# Fitting a nanobody to the strand and helix of EsaB

The surface this nanobody covered on EsaB, a type VII secretion protein from Staphylococcus pettenkoferi, was made of an exposed strand and a neighboring helix. Hydrophobic side chains lined the space between them, and acidic ones clustered around the helix's end.

Target sequence: MINHKKVSIDFTNYGHDIYDLVIPLSITLKKLISLVIEDLELTIYILPNKAEILGKNILINENEYLSDTQIANGDIIKFI

Starting nanobody: EVQLVESGGGLVQAGGSLRLSCAASGSIFDDDVMGWYRQAPGKQRVVVASIRPEDLMIYSNSVKGRFTISRDNAKNTVYLQMNSLKPEDTAVYYCWLADESGDRYWGQGTQVTVSS

The two are predicted to dock like this:
């Protein structure tokens, strides 16, 4: 099994909910966004391209691999 | 074509546990997404959990920490381990499968009833 993190993903800026995820780190933020939208069948008119790790004042851009970020278990990742 | 057969539902007391199973057959591929919806009486069907082959797992906030989705790819079977069950978990639970083209398939559902 690849290294994974247990996180919460906050889509409330886009009219959706907060979800609990187990995420692989070997993908980009952009890929993660597309997979979550597809799997939950979310309706989003403007795709997120950035996220903030709440409480850490850290921004993640869509082209970053999650393995290159400081994401840790228990983090809340809010799309902005 | 895809067929999905759920099992493991039933009546359980609050605080109890159940394990749902869903066996998939037909035109099944390793990269298909599987998951569970539930529909409570008088409510719309809502996502409970999903799992991808690369083990991206998504859970509804309403089941936070109590449910675990898992997959046995050799058997084309997905499981939902439900712990610390509450009366508000009472619903028909539907297994689903989504292929790479975006087509979704649903089972017939299995009833879960949680009594106090």
């Amino acid at each position: 099994m690849i290294n994974h993190k247990k996180v919460s993903i906050d889509f409330t800026n886009y009219g959706h909910d907060i979800y609990d995820l187990v995420i692989p780190l070997s993908i980009t933020l952009k890929k993660l966004i597309s997979l979550v939208i597809e799997d939950l069948e979310l309706t989003i008119y403007i795709l997120p391209n950035k996220a903030e790790i709440l409480g850490k004042n850290i921004l993640i851009n869509e082209n970053e691999y999650l393995s290159d970020t400081q994401i840790a278990n228990g983090d809340i990742i809010k799309f902005i | 074509e895809v067929q999905l057969v759920e099992s493991g539902g039933g009546l359980v007391q609050a605080g109890g546990s159940l394990r749902l199973s869903c066996a998939a057959s037909g035109s099944i591929f390793d990269d298909d997404v599987m998951g569970w919806y539930r529909q409570a009486p008088g409510k719309q069907r809502v996502v409970v959990a999903s799992i991808r082959p690369e083990d991206l797992m998504i859970y509804s906030n309403s089941v936070k920490g109590r449910f675990t989705i898992s997959r046995d790819n050799a058997k084309n079977t997905v499981y939902l381990q439900m712990n610390s069950l509450k009366p508000e978990d009472t619903a028909v639970y539907y297994c689903w499968l989504a292929d790479e083209s975006g087509d979704r398939y649903w089972g017939q559902g299995t009833q879960v009833t949680v009594s106090s």

Residues are numbered sequentially along each chain, not by an antibody scheme. All structures and changes in binding described here came from computation, not experiment.

At the start, the binder's CDR2 lay along the target's strand, with M57 and Y59 making backbone hydrogen bonds to V22 and D20. The binder's L56 and I58 faced the hydrophobic patch, while its R52 and R104 met the target's acidic E38, D39 and E41. Each round made substitutions in the parent, the best nanobody so far, and was compared with it.

## Round 1: R52F+D55G+L56M+M57L

Predicted affinity decreased sharply, and the variant had no reliable binding pose. Phenylalanine could not reproduce R52's salt bridges to the target's E38 and D39, a plausible cost, although the three other CDR2 substitutions may also have mattered.

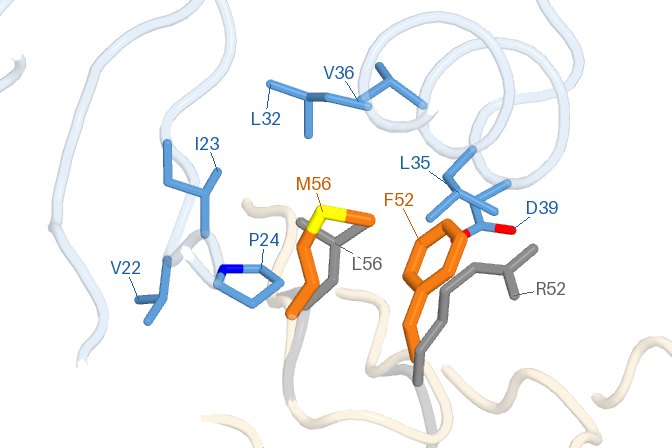
L56M and R52F overlaid on the parent's pose near target L32, L35 and D39, with old side chains gray, new ones orange and target residues blue. Throughout, dashed lines are the polar contacts of just the one model drawn; the text counts only contacts that most of the models share.

## Round 2: M57Q

This single substitution brought a large decrease in predicted affinity. Methionine had rested against the target's V22 while their backbones hydrogen-bonded. Glutamine is similar in length but more polar. With no trustworthy pose to inspect, why this parent took it so badly remained unclear.

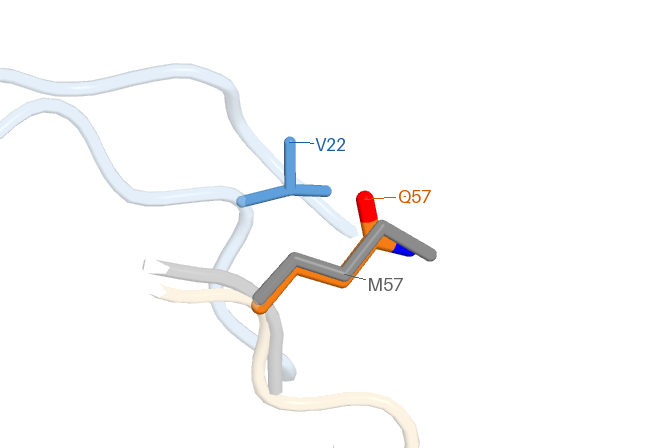
M57Q beside target V22.

## Round 3: S50T+L56S+I58L+Y59W

Predicted affinity fell steeply, leaving the placement uncertain. L56 had nestled among the target's I23, P24, L32 and L35, and small, polar serine probably covered them poorly. The substitutions at 58 and 59 also reshaped side chains along the paired strand.

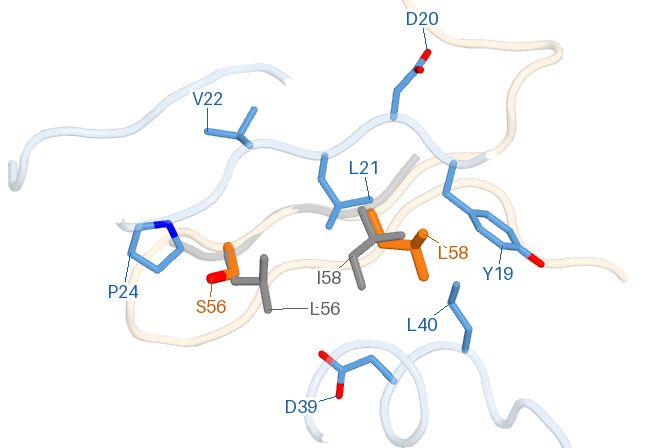
I58L and L56S on the parent's pose, near target L21, P24 and L40.

## Round 4: S50Y+R52S+E54R+R104V

The variant suffered a large drop in predicted affinity and could not be placed convincingly. Both arginines that had paired with the target's E38, D39 and E41 were gone. A new arginine at 54, where glutamate had met the target's H4, was probably too distant to stand in.

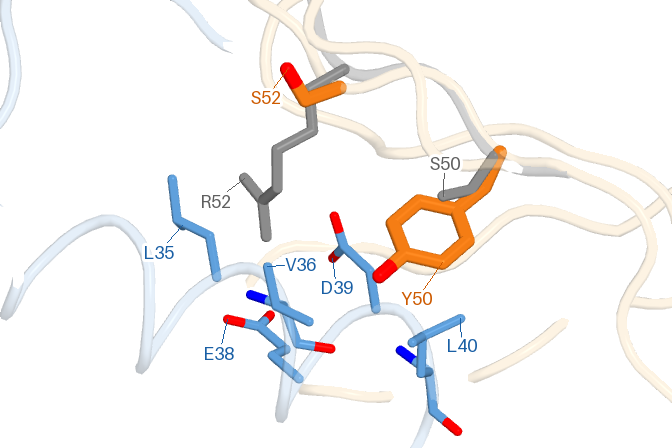
R52S and S50Y on the parent's pose, near target E38, D39 and L40.

## Round 5: V33L+D55E+L56M+I58F

Predicted affinity decreased greatly, and no dependable pose emerged. I58 had fitted against the target's L21, V36, D39 and L40. A rigid phenyl ring may have crowded that space, though nothing separated its effect from the others.

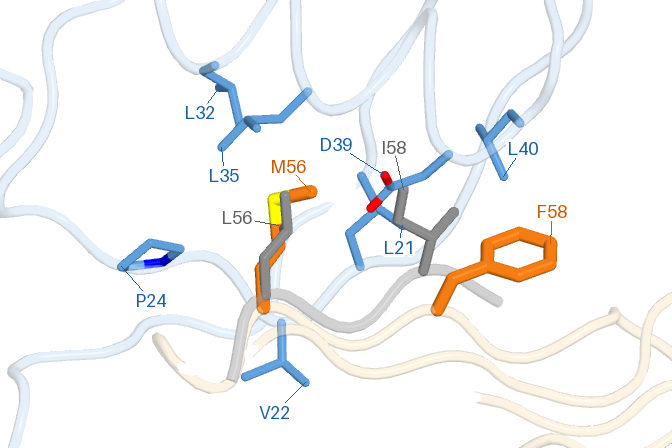
L56M and I58F near target L21, L32, L35 and L40.

## Round 6: E54P+D55V+L56F+M57A

Rewriting these consecutive residues cut predicted affinity heavily. In the parent they had touched the target's H4, V22 and hydrophobic patch. Proline restricts the backbone and alanine offers little surface to V22, but without a credible pose no single substitution could be blamed.

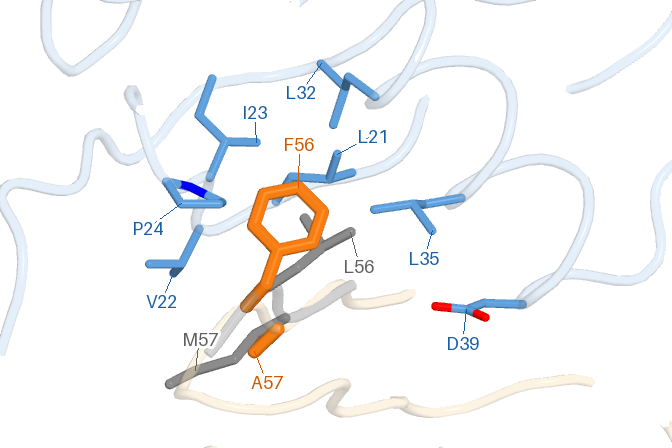
L56F and M57A on the parent's pose, near target V22, P24 and L35.

## Round 7: D55I+L56V+M57I+Y59W

A large decrease in predicted affinity followed, with no settled binding mode. Valine is shorter than leucine and may have fallen short of the target's L32 and L35. Three consecutive side chains branching next to the backbone might also have strained the loop.

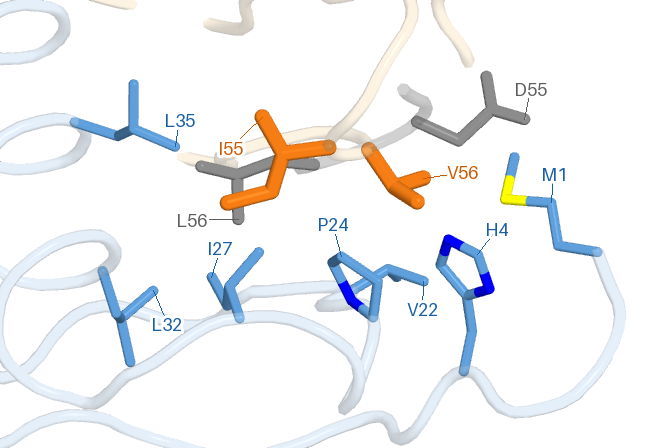
L56V and D55I near target H4, P24, L32 and L35.

## Round 8: E54P+D55I+M57A+A98L

Predicted affinity was far lower, and the pose was unresolved. The binder's A98 had made no lasting contact, whereas D55 had touched the target's M1 and H4, and M57 its V22. Disturbing that stretch of CDR2 was a possible cause.

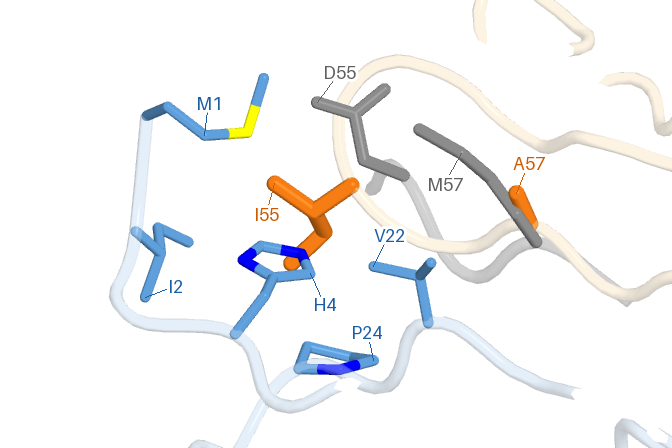
D55I and M57A on the parent's pose, near target M1, H4 and V22.

## Round 9: D55N

Exchanging the acid for its amide decreased predicted affinity sharply and left no reliable pose. Asparagine keeps nearly the same shape while dropping the charge. Aspartate had only rested against the target's M1 and H4, so the contacts did not explain such a large effect.

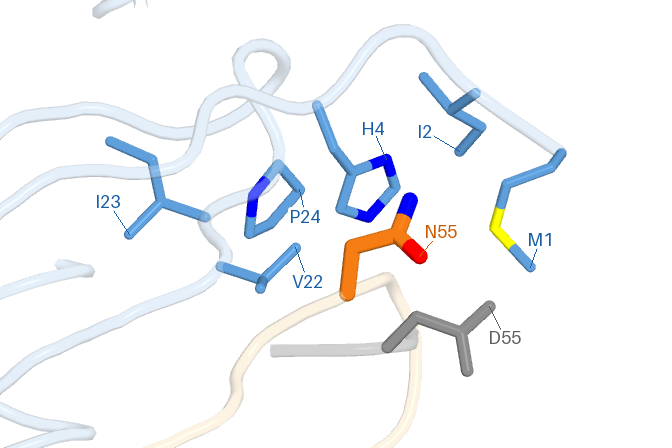
D55N on the parent's pose, near target M1 and H4.

## Round 10: R52Y+L56M+Y59M+R104K

Predicted affinity decreased, although the binder kept a defined pose. Y52 hydrogen-bonded to the target's D39 but lacked arginine's salt bridges. K104 held no lasting contact, and the binder's Y37 lost its hydrogen bond to E41. M56 no longer touched the target's I23, while M59 kept only the backbone bond to D20.

New contacts appeared, including hydrogen bonds from the binder's S50 and E54 to the target's D39 and S26, but apparently did not make up for the losses.

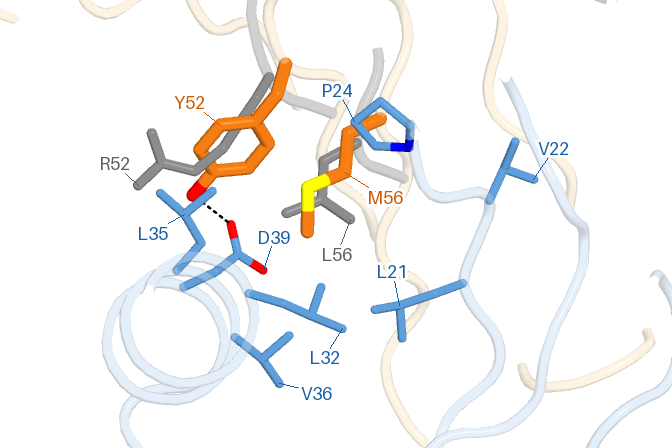
L56M and R52Y near target P24, L32, L35 and D39.

## Round 11: L56F

Predicted affinity increased, and this variant became the parent. Phenylalanine touched the same target residues as leucine had: I23, P24, L32 and L35. Its larger, flat ring probably covered them more fully, and the binder's I58 now also reached the target's Y19. Round 6 had included L56F too, which suggested that its companions there had been the trouble.

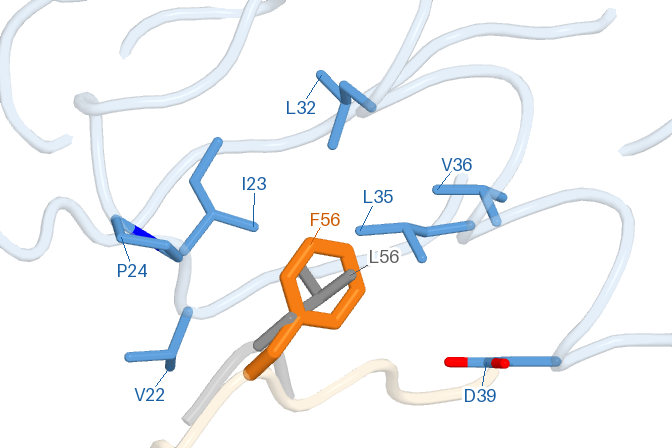
L56F among target I23, P24, L32 and L35.

## Round 12: S50N+R52Y+F56W+R104K

Predicted affinity dropped far below the new parent's, with no convincing pose. As in round 10, R52Y and R104K removed the arginines facing the target's acidic cluster. Tryptophan may also have been too bulky for the site F56 had occupied.

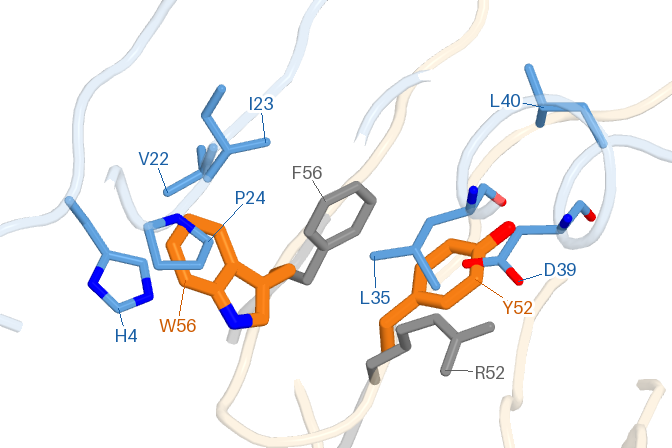
F56W and R52Y on the parent's pose, near target P24, L35 and D39.

## Round 13: V33A+E54P+M57I+D103N

This set decreased predicted affinity. P54 kept the backbone hydrogen bond to the target's H4, I57 kept both bonding and packing with V22, and N103 stayed out of contact. A33, however, only grazed the target's D39. The binder's F56 gained contact with L21, but I58 and Y59 lost their packing against the target's Y19 and D20. A looser fit along the strand may have been responsible.

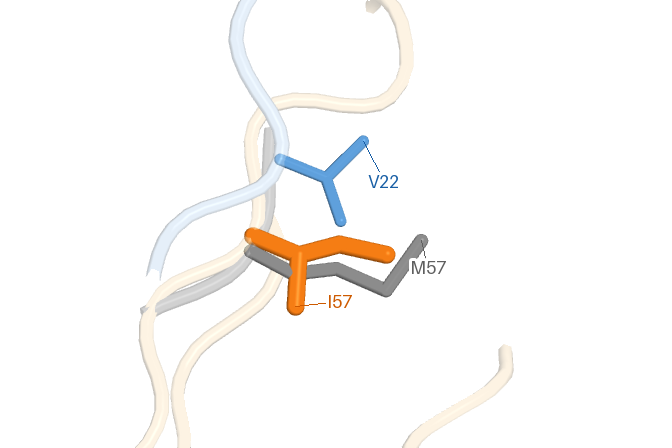
M57I beside target V22.

## Round 14: R52G+F56Y+I58V+Y59I

The predicted loss of affinity was large, and the pose was uncertain. Glycine removed R52's salt bridges, valine shortened a side chain that had reached the target's Y19, L21, V36 and L40, and tyrosine brought a hydroxyl to the hydrophobic patch. Any of these could have contributed.

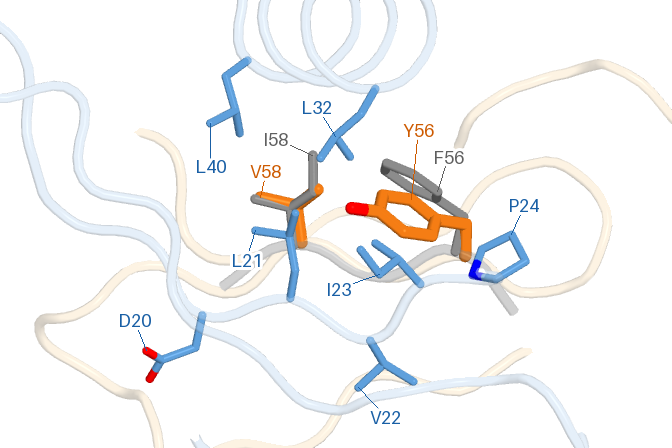
F56Y and I58V on the parent's pose, near target L21, P24, L32 and L40.

## Round 15: E54T+F56V+M57R+W96Y

Predicted affinity decreased steeply, and no dependable complex emerged. Valine at 56 gave up much of the surface that phenylalanine had offered the target's P24, L32 and L35. That was a likely cost, though a charged arginine beside the target's V22 could have added to it.

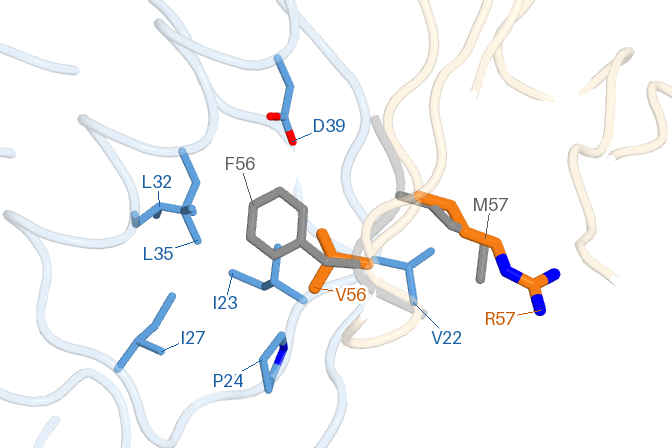
F56V and M57R on the parent's pose, near target V22, P24, L32 and L35.

## Round 16: D31I+D55T+M57Q+G102K

Together these increased predicted affinity, and all four were carried forward. K102 formed a salt bridge with the target's E38, where glycine had made no lasting contact. T55 packed against the target's H4, which aspartate had only brushed in this parent. Q57 preserved the contacts with V22, and I31 stayed off the interface.

A more positive binder plausibly suited the acidic surface, even though its D32 now sat near the target's like-charged E38. M57Q had been very costly alone in round 2, so its effect apparently depended on the surrounding sequence.

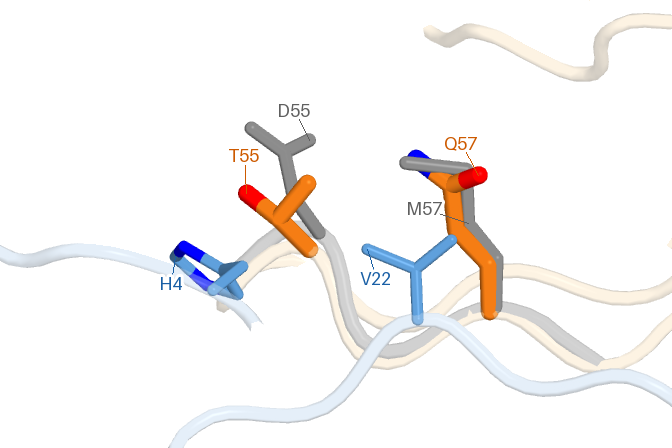
M57Q and D55T beside target V22 and H4.

## Round 17: V33A+P53S+D99N+S101A

Predicted affinity increased again, giving a new parent. Positions 53, 99 and 101 had no persistent target contact before or after, and A33 touched the target's D39 less than valine had. Elsewhere, the binder's T55 reached P24, its F56 traded I23 for V36, and its N61 hydrogen-bonded to D20.

The benefit therefore looked indirect, perhaps from a resettled CDR2 or one less negative charge, and could not be assigned to one substitution.

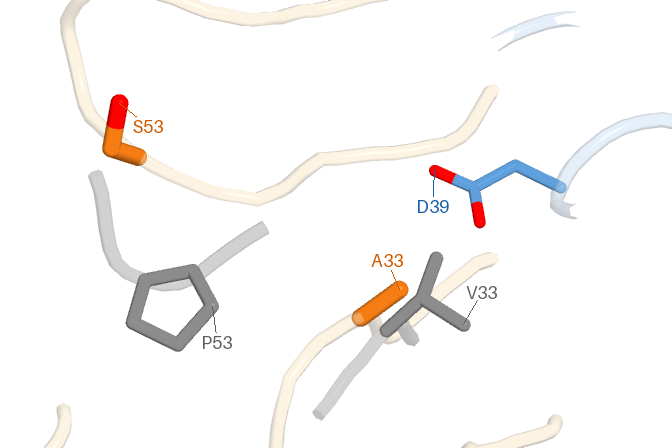
V33A and P53S, shown with target D39.

## Round 18: T55V+F56L+Q57M+Y59D

A large fall in predicted affinity came with the loss of a reliable pose. F56L undid the substitution favored in round 11. Y59D put a negative charge where tyrosine had rested on the target's D20, and repulsion there was a reasonable suspect.

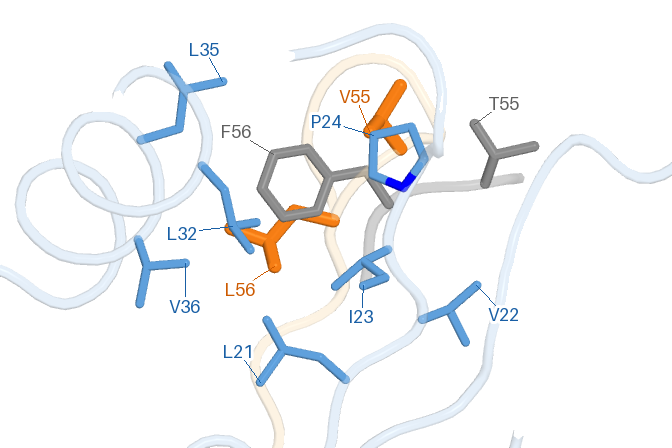
F56L and T55V on the parent's pose, near target P24, L32, L35 and V36.

## Round 19: R52H+T55P+F56Y+Y59E

Predicted affinity decreased sharply, leaving the binding mode unresolved. Histidine, shorter and mostly neutral, was unlikely to maintain R52's salt bridges to the target's E38 and D39. Glutamate again placed an acid beside the target's D20, while proline and tyrosine altered the loop over the hydrophobic patch.

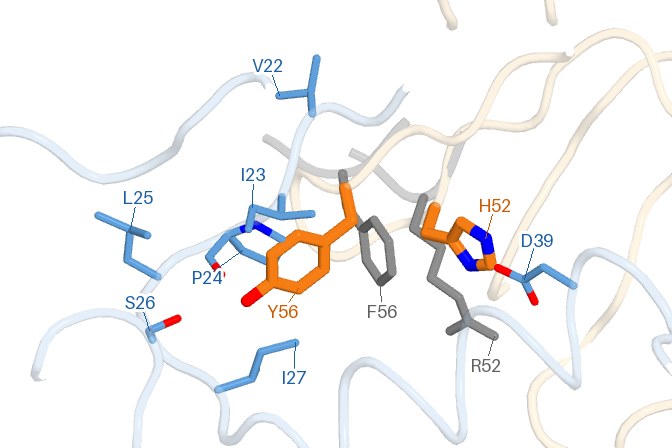
F56Y and R52H on the parent's pose, near target I23, P24 and D39.

## The final nanobody

The best design was the one from round 17, carrying D31I+V33A+P53S+D55T+L56F+M57Q+D99N+S101A+G102K. Its predicted affinity was far higher than the starting nanobody's, and its interface was modelled with confidence.

Final sequence: EVQLVESGGGLVQAGGSLRLSCAASGSIFDIDAMGWYRQAPGKQRVVVASIRSETFQIYSNSVKGRFTISRDNAKNTVYLQMNSLKPEDTAVYYCWLANEAKDRYWGQGTQVTVSS

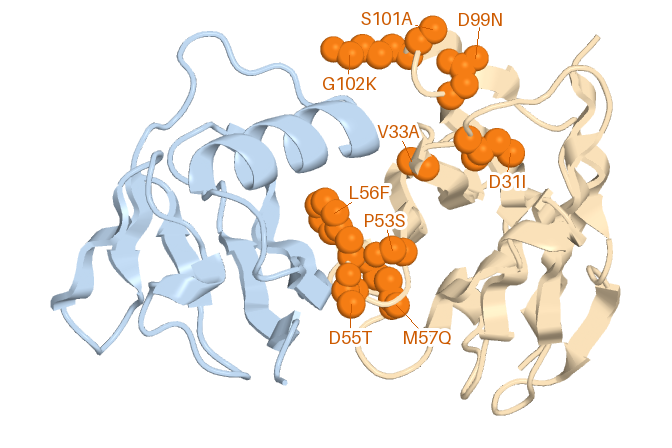
The final complex, with the target pale blue, the binder pale orange and side chains that differ from the start as orange spheres.

## What EsaB wants from a binder

The predictions favored a CDR2 that paired its backbone with the target's strand, through binder positions 57 and 59, and laid hydrophobic side chains against the helix. Phenylalanine at 56, covering the target's P24, L32, L35 and V36, was the only improvement isolated by a single substitution. Beside it, I58 met the target's Y19, L21, V36 and L40.

Around the target's E38, D39 and E41, the predictions favored positive charge, with arginines at binder positions 52 and 104 and lysine at 102 in the best design. The target's D20 was met by the binder's Y59, N61 and K64. Threonine at 55 and glutamine at 57 were favored as part of a combination, and both positions had been sensitive in the starting sequence.

The changes to avoid, on these predictions, were replacing either arginine, altering I58, putting an acid at 59, and moving position 56 to something smaller, more polar or bulkier than phenylalanine. Most were tested only alongside other substitutions, so they remain cautions about likely causes.